# A minibinder at the edge of signal peptidase I

The starting design is a 77-residue minibinder that lays its first strand alongside a strand of signal peptidase I from Enterococcus termitis. Its first helix rests on a neighboring patch, and its last helix runs along the other side of the paired strands.

Target sequence: MREKLKTGEYVLVNHLAKPVRFSVIFFKLPNSKEKSMMRIVGMPGERIKYVDNELYINDQLVSEPFLSLKAITNYKEESVITENFDSKEILGTNNGIIPKGKYLVLGDNRNYATDSRYFGVIDECLLIGTVIKIEE

Starting design: NIIILTDDPENLAEDIDEIAKMLGVPGKEGKIPAFVMNEELKEKAIKILKDEGYPIKDEDVRVMSEEEAIKEVKKLI

Structure prediction before any mutation:
């Protein structure tokens, strides 16, 4: 996380609610004592695919919220490009389908993040809370 | 500043410290205007934060929904 909060800005971390697609979550890394903060891209029951930097969820094209990326990282110099992948390649999916109680997460610095593309989908028991930036 | 809404306060201080580090903001030095828990957990949260050195007063921990917490934080800005 590179961008410092501005004076008067607040971050709300909600441990009480289930996340929705594109939520930023604070969670435990699998098989580690370390924690991380990443964005949910795949929800339970979904198949995820990137083709030519476009996100497909269950074969439907879905726009990504670039404003959230600016709020968390300074990525404009790093090109926000997600290389092609299919959730069939992701550890812990059921022939590409994300199981109940699990999520597929990607770091906002797509080319530099060690995320679900490496450690697989994460179990909801590893989720600690959702992170919301509150602005004027 | 970091606001945490939790129903499980046992790791609250550690989580605040780690989130603050990840976001590049002051943790313990920041104002903590609201925690949304049920009333039973309010005393636990206050105790845990005070034991970990957070400068928190009883009135800083409030029971409210996420929507209410966002509204209250916006009043501080």
């Amino acid at each position: 996380m590179r961008e410092k909060l501005k004076t008067g800005e607040y971050v709300l971390v909600n441990h009480l609610a289930k996340p929705v697609r594109f939520s930023v979550i604070f969670f435990k890394l699998p098989n580690s004592k370390e924690k991380s903060m990443m964005r949910i891209v795949g929800m339970p029951g979904e198949r995820i695919k990137y083709v030519d930097n476009e996100l497909y969820i269950n074969d439907q094209l879905v726009s990504e919220p670039f404003l959230s990326l600016k709020a968390i990282t300074n990525y404009k110099e790093e090109s926000v490009i997600t290389e092609n992948f299919d959730s069939k390649e992701i550890l812990g999916t059921n022939n590409g389908i994300i199981p109940k109680g699990k999520y597929l997460v990607l770091g906002d610095n797509r080319n530099y993040a060690t995320d679900s593309r490496y450690f697989g989908v994460i179990d909801e028991c590893l989720l600690i809370g959702t992170v919301i930036k509150i602005e004027e | 500043n970091i606001i945490i809404l939790t129903d499980d306060p046992e790791n609250l201080a550690e989580d605040i410290d780690e989130i603050a580090k990840m976001l590049g903001v002051p943790g313990k030095e920041g104002k903590i205007p609201a925690f949304v828990m049920n009333e039973e957990l309010k005393e636990k949260a206050i105790k845990i934060l005070k034991d970990e050195g957070y400068p928190i007063k009883d009135e800083d921990v409030r029971v409210m929904s996420e929507e209410e917490a966002i509204k209250e934080v916006k009043k501080l800005i």

Binder Asn1, Ile3 and Leu5 form backbone hydrogen bonds with target Val11, Val13 and His15. The first helix meets target Phe26, Lys35, Ser36 and Met37, while the last reaches target Tyr10, Leu12 and Asn14.

All structures here are computed, and every outcome reflects a predicted interface rather than a measured affinity. Each mutant is made from, and compared with, the baseline, meaning the best design so far. Residues belong to the binder unless marked as the target's.

## The second strand and the first helix

What does V36K do to a second-strand valine that has no steady contact with the target?

Result: The mutant comes out behind in the prediction and is dropped. It cannot be placed on the target with confidence, so contacts offer no explanation. One possibility is that a charged lysine unsettles the binder's own fold.

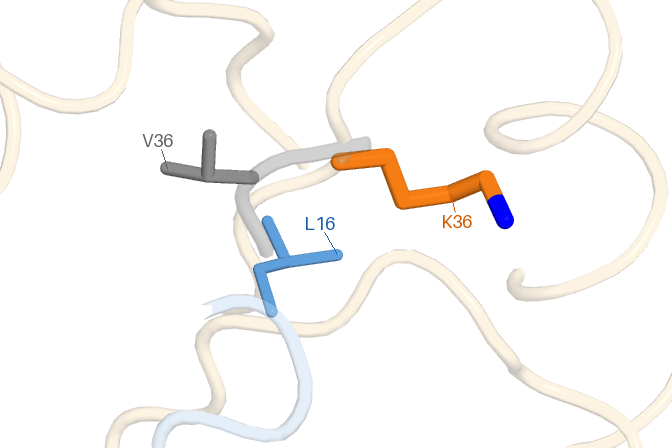
V36K, with the mutant laid onto the earlier design's pose near target Leu16, shows the old side chain in gray, the new in orange and the target in blue. Dashes in these pictures mark polar contacts in a single prediction; some don't hold up in repeat predictions, and the text doesn't count them.

How do M22I and P33I fare together? Met22 lies against target Phe26, Lys35, Ser36 and Met37, while Pro33, in the second strand, has no lasting target contact.

Result: This pair comes out ahead and becomes the baseline. Ile22 keeps all but the lysine contact, Ile33 stays clear of the target, and Val73 loses target Ile134. A less flexible side chain may suit the hydrophobic patch, or removing proline may help the strand; the two cannot be separated.

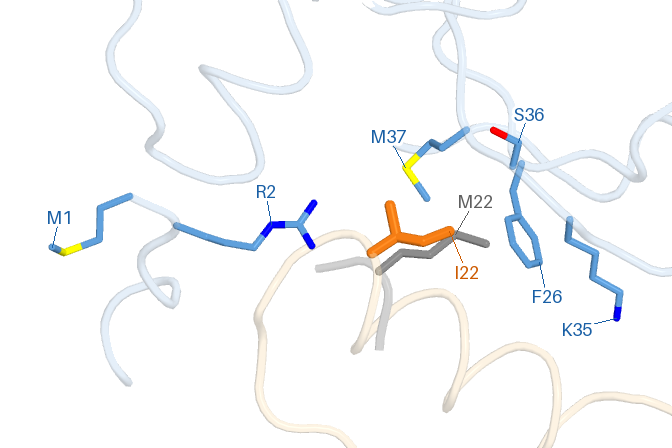
M22I is shown with target Phe26, Lys35, Ser36 and Met37.

## Along the paired strands and their flanks

What follows from T6I with E66K? Thr6 hydrogen-bonds to target His15, and Glu66, in the last helix, now touches target Leu16.

Result: The prediction puts the mutant behind, so neither mutation stays. Both new residues touch the same partners, but isoleucine has no hydroxyl and the hydrogen bond disappears. That loss is a plausible cost, though the charge reversal could also matter.

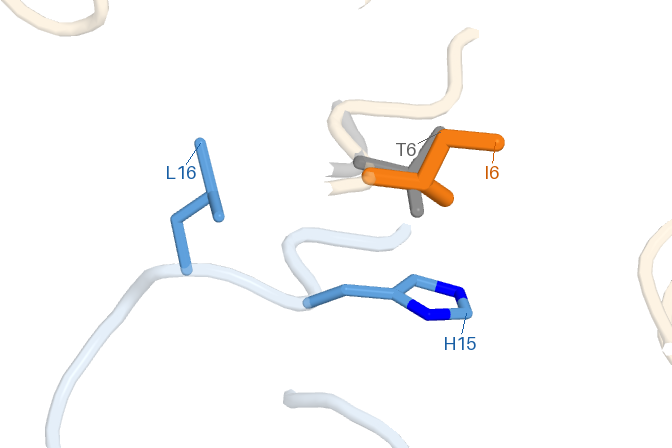
T6I appears beside target His15 and Leu16.

What about E18H and I22L in the first helix? Glu18 rests on target Phe26 and Lys35, and Ile22 on target Phe26, Ser36 and Met37.

Result: The pair comes out behind and is set aside. Both positions keep their partners, while a backbone hydrogen bond that Asn1 has formed with target Glu9 is lost. Removing an acid beside a lysine may hurt, or leucine's shape may fit less well.

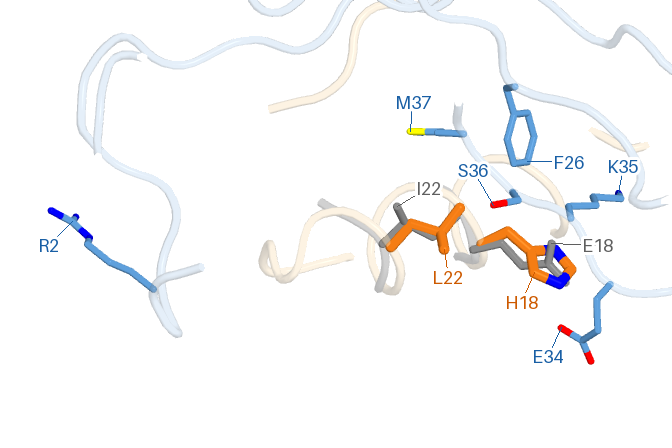
I22L and E18H are drawn with target Phe26, Lys35, Ser36 and Met37.

How does the strand's tip respond to N1L? Asn1 leans on target Tyr10 and pairs through its backbone with target Glu9 and Val11.

Result: The prediction is about level, and Asn1 stays. Leucine holds on to target Tyr10 and Val11 but loses the bond to target Glu9. A greasier side chain apparently offers no net benefit here.

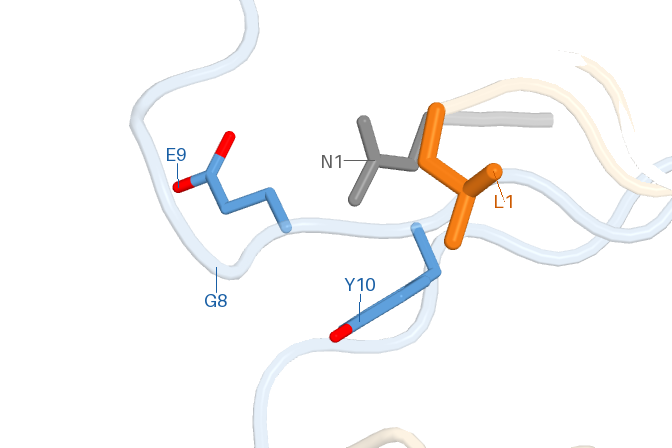
N1L sits beside target Gly8, Glu9 and Tyr10.

Does K75R matter, given that Lys75 in the last helix makes no steady target contact?

Result: It comes out ahead in the prediction and is carried forward. Arg75 lies against target Arg2 despite their like charges, as flat guanidinium groups sometimes do. Leu76 gains a backbone hydrogen bond with target Leu5, Ile77 touches that same residue, and Glu66 hydrogen-bonds to target Asn14. The benefit may come from this wider engagement, particularly of the target's N-terminal segment.

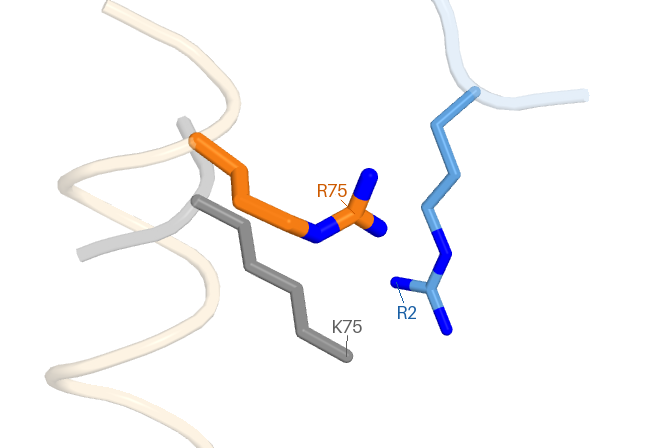
K75R is shown with target Arg2.

What happens with I4L and E72K? Ile4 sits against target His15, and Glu72 only grazes target Arg2.

Result: This mutant falls behind, leaving the baseline unchanged. Leu4 touches target Val13 instead, and Lys72 finds no steady partner. Arg62 loses a salt bridge with target Glu3, Arg75 is no longer close to the charge of target Arg2, and Leu76 loses its backbone bond to target Leu5. Added positive charge may disturb that segment, although neither mutation is tested alone.

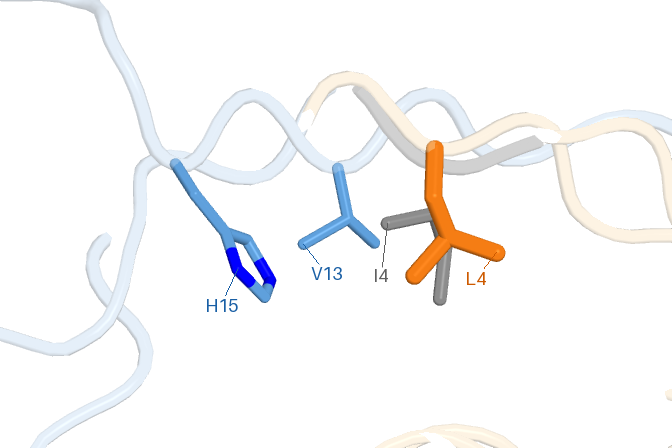
I4L is drawn with target Val13 and His15.

What does N1G do? In this baseline, Asn1 touches target Tyr10 and pairs with the backbone of target Val11.

Result: Glycine comes out ahead and joins the baseline. The tyrosine contact goes, and the backbone now bonds to both target Glu9 and Val11. Leu5 gains target Leu16, while Ile77 loses target Leu5. Glycine's freedom may let the strand end settle more easily than it can with asparagine or leucine.

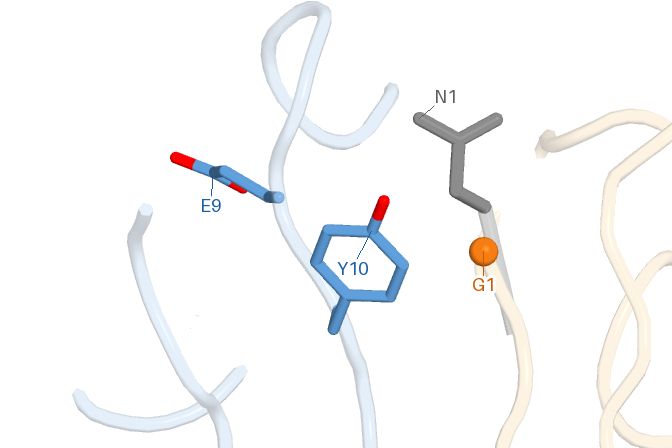
N1G appears next to target Glu9 and Tyr10.

## The first helix and the strand beside it

How does the interface respond to I22Y with M37Y? Ile22 covers target Phe26, Ser36 and Met37, while the binder's own Met37, in a loop, touches target Leu16.

Result: The mutant comes out far behind in the prediction and is discarded. Tyr22 hydrogen-bonds to target Ser36 but leaves target Phe26, and Tyr37 still touches target Leu16. The binder shifts and the strands slip out of their earlier register, with Gly1 pairing with target Tyr10, and Ile3 with target Tyr10 and Leu12. Too much bulk at position 22 is a likely cause, though Tyr37 may contribute.

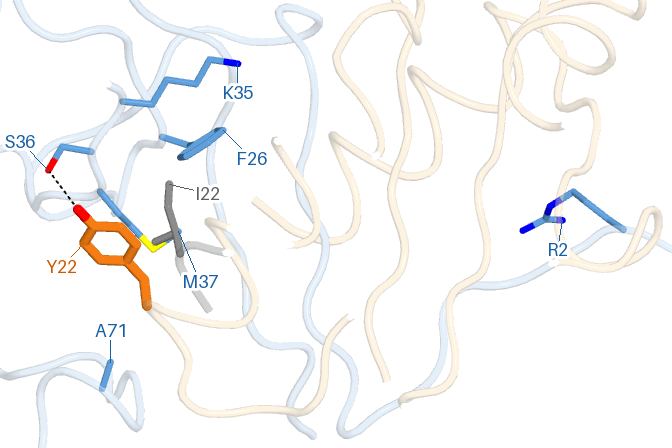
I22Y is shown among target Phe26, Lys35, Ser36 and Met37.

What comes of E18D and I70L? Glu18 lies on target Phe26 and Lys35, and Ile70 just brushes target Leu12 and Asn14.

Result: The prediction places this pair ahead, and both are kept. Asp18 retains those neighbors and forms a salt bridge with target Lys35, as Glu18 did in the starting design. Leu70 remains at the margin. The shorter acid may position its charge better, but leucine could also help the last helix.

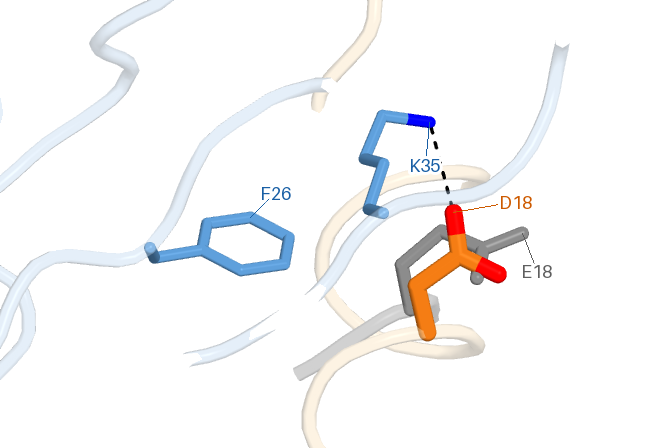
E18D is drawn with target Phe26 and Lys35.

What do L5I and V25M change? Leu5 pairs with the backbone of target Val13 and His15 and touches target Asn14, while Val25, in a loop, currently has no steady partner.

Result: Together they come out ahead, making a new baseline. Ile5 keeps the pairing and contacts target Leu12, Asn14 and Leu16. Met25 reaches target Val11, as Ile2 now does too. Isoleucine's preference for strands and methionine's reach could each improve the hydrophobic packing.

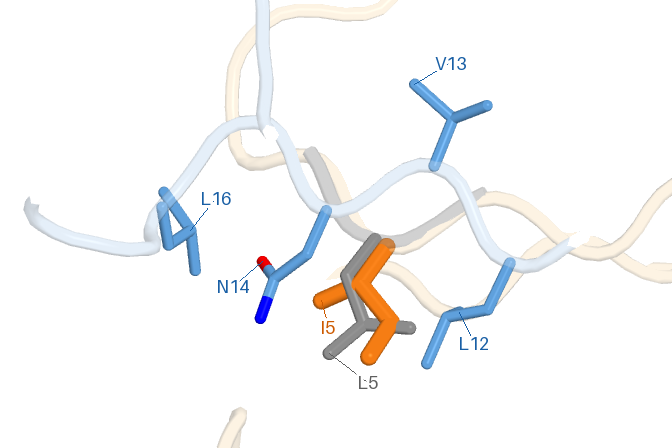
L5I is shown against target Leu12, Val13, Asn14 and Leu16.

Where do I2M and I3E lead? Ile2 touches target Val11, while Ile3 rests on target Tyr10 and Leu12 and pairs with target Val11 and Val13.

Result: This mutant lands far behind in the prediction and is not kept. Met2 only skims target Tyr10. Glu3 touches target Leu5 and pairs with target Tyr10 and Leu12, so the binder has moved and the register has slipped again. A charge in a hydrophobic site is the likelier culprit, though both mutations remove a strand-favoring isoleucine.

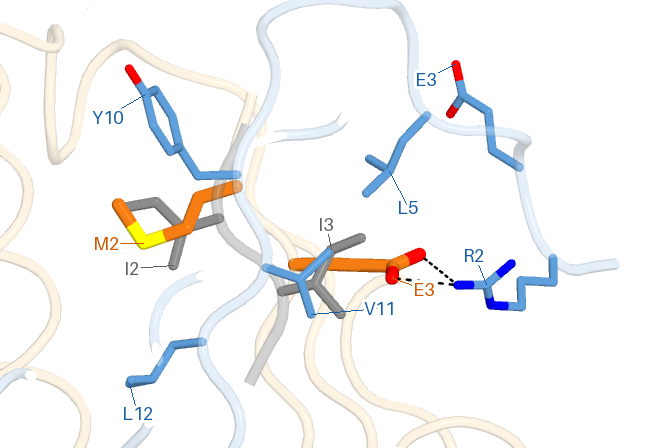
I3E and I2M appear with target Leu5, Tyr10, Val11 and Leu12.

## The rim of the interface

What is the effect of E14Q with R62E? Glu14 in the first helix forms a salt bridge with target Lys35, and Arg62 in the third strand forms one with target Glu3.

Result: The mutant comes out about even, and the baseline stands. Gln14 hardly reaches the lysine, while Glu62 bridges to target Arg2 instead. That arginine also approaches Lys31, Ile33 and Glu59, while Leu76 loses target Glu3. The target's N-terminal segment seems able to rearrange around either charge.

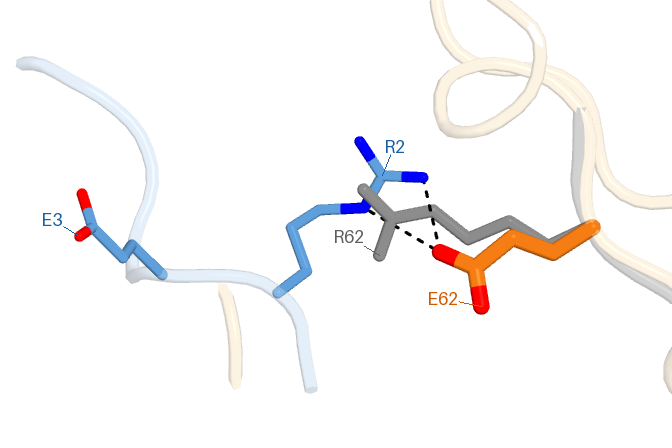
R62E is drawn with target Arg2 and Glu3.

What does K31F do in the loop where Lys31 touches target Leu5 and Tyr10?

Result: The prediction barely moves, so Lys31 remains. Phe31 makes no steady target contact, and Ile33 loses its contact with target Leu5. These peripheral contacts appear to count for little.

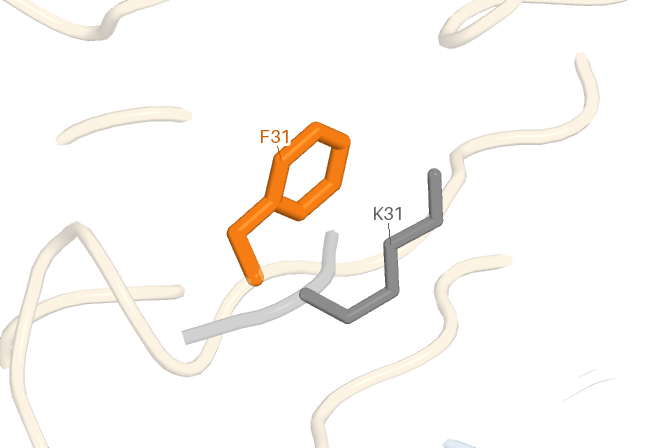
K31F is shown with the old binder laid onto the new pose and no target residue near enough to draw.

## The strand ends and nearby hydrophobic sites

How do G1N and D7Y fare at opposite ends of the first strand? Gly1 pairs with target Glu9 and Val11, and Asp7 touches target Leu16.

Result: They come out behind and are dropped. Asn1 keeps the pairing and touches target Tyr10, while Tyr7 stays on target Leu16. Ile2 loses target Val11, and Lys31 loses target Tyr10. This fits the earlier preference for glycine, though Tyr7 may share the cost.

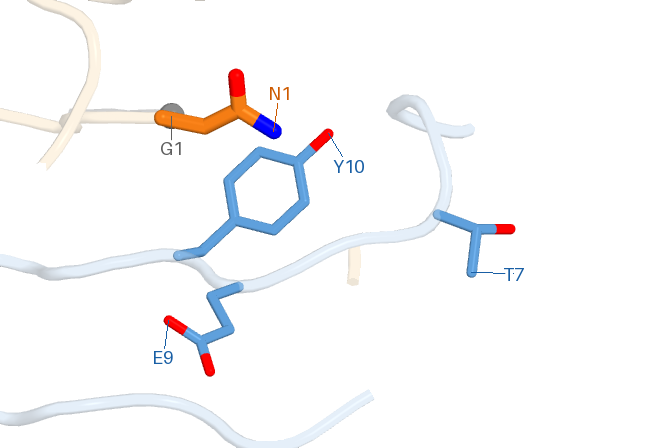
G1N appears with target Thr7, Glu9 and Tyr10.

What about M37F and I77F? Binder Met37 touches target Leu16, and the terminal Ile77 lies on target Tyr10 and Ile134.

Result: The pair comes out level in the prediction and is not adopted. Phe37 keeps its partner, and Phe77 adds target Leu5, Lys6 and Thr7. However, Ile5 and Glu66 lose target Leu16, and Ile33 loses target Leu5, so gains and losses may cancel.

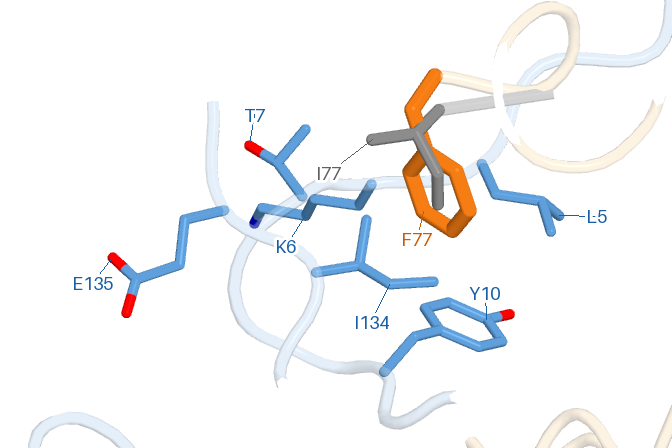
I77F is shown with target Leu5, Lys6, Thr7, Tyr10 and Ile134.

What happens when I19V shortens the first-helix residue lying on target Val13, Phe26 and Met37?

Result: It is neither ahead nor behind to any clear degree, and Ile19 stays. Valine reaches the same partners, although Asp15 loses its salt bridge to target Lys35 and Ile33 loses target Leu5. The site seems to tolerate a slightly smaller hydrophobic residue.

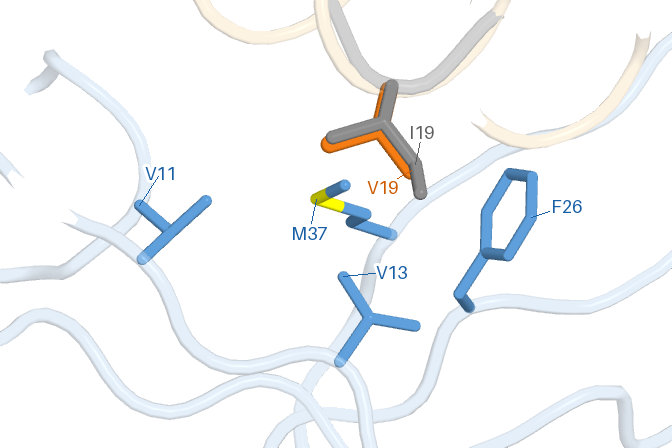
I19V is drawn among target Val11, Val13, Phe26 and Met37.

And what does I4Y do where Ile4 rests on target His15?

Result: The prediction is roughly unchanged, so Ile4 is retained. Tyr4 touches target Val13 instead, Ile5 loses target Leu16, and Thr6 loses its hydrogen bond to target His15. Leu4 made the same switch of partner, so that switch alone probably does not explain the earlier setback. The Thr6 bond also looks dispensable here.

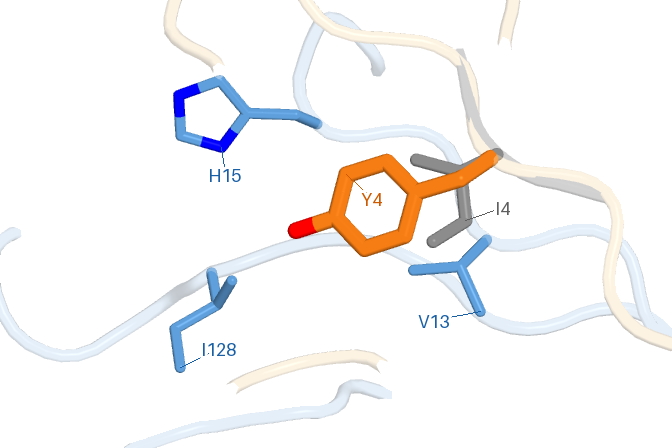
I4Y appears with target Val13, His15 and Ile128.

## The whole interface

The best design carries N1G, L5I, E18D, M22I, V25M, P33I, I70L and K75R. It comes out far ahead of the starting design in the prediction, with a confidently modelled interface.

Final design: GIIIITDDPENLAEDIDDIAKILGMPGKEGKIIAFVMNEELKEKAIKILKDEGYPIKDEDVRVMSEEEALKEVKRLI

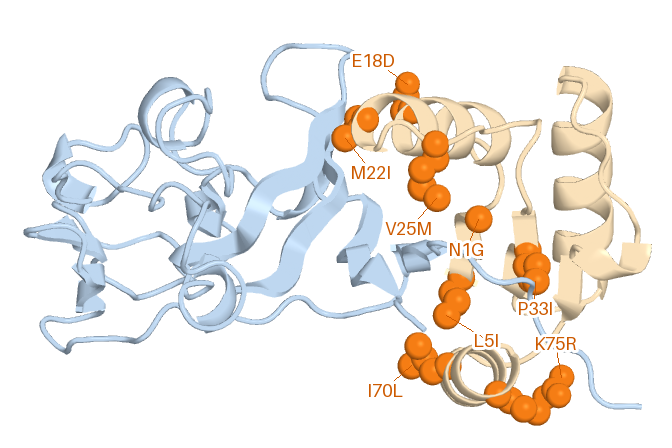
The final complex shows the target in pale blue, the binder in pale orange and the side chains that differ from the start as orange spheres.

The predictions favor a first strand held in register, with positions 1, 3 and 5 pairing along target Glu9, Val11, Val13 and His15. Glycine suits position 1, and the best design has isoleucines at positions 2 to 5, with Ile3 and Ile5 both against target Leu12.

In the first helix, they favor moderately sized hydrophobic residues at 19, 22 and 23 over target Val11, Val13, Phe26 and Met37, with Met25 adding cover. Acids at 14, 15 and 18 face target Lys35, though not every salt bridge seems necessary. In the last helix, arginine is preferred to lysine at 75, where the final model has it touching target Arg2 and forming a salt bridge with target Glu3.

The predictions argue against lysine at 36 and, from paired mutations only, against a charge at 3 or a bulky ring at 22. Extra aromatic residues around the rim bring no predicted gain, and both of the largest setbacks accompany a slip in strand register.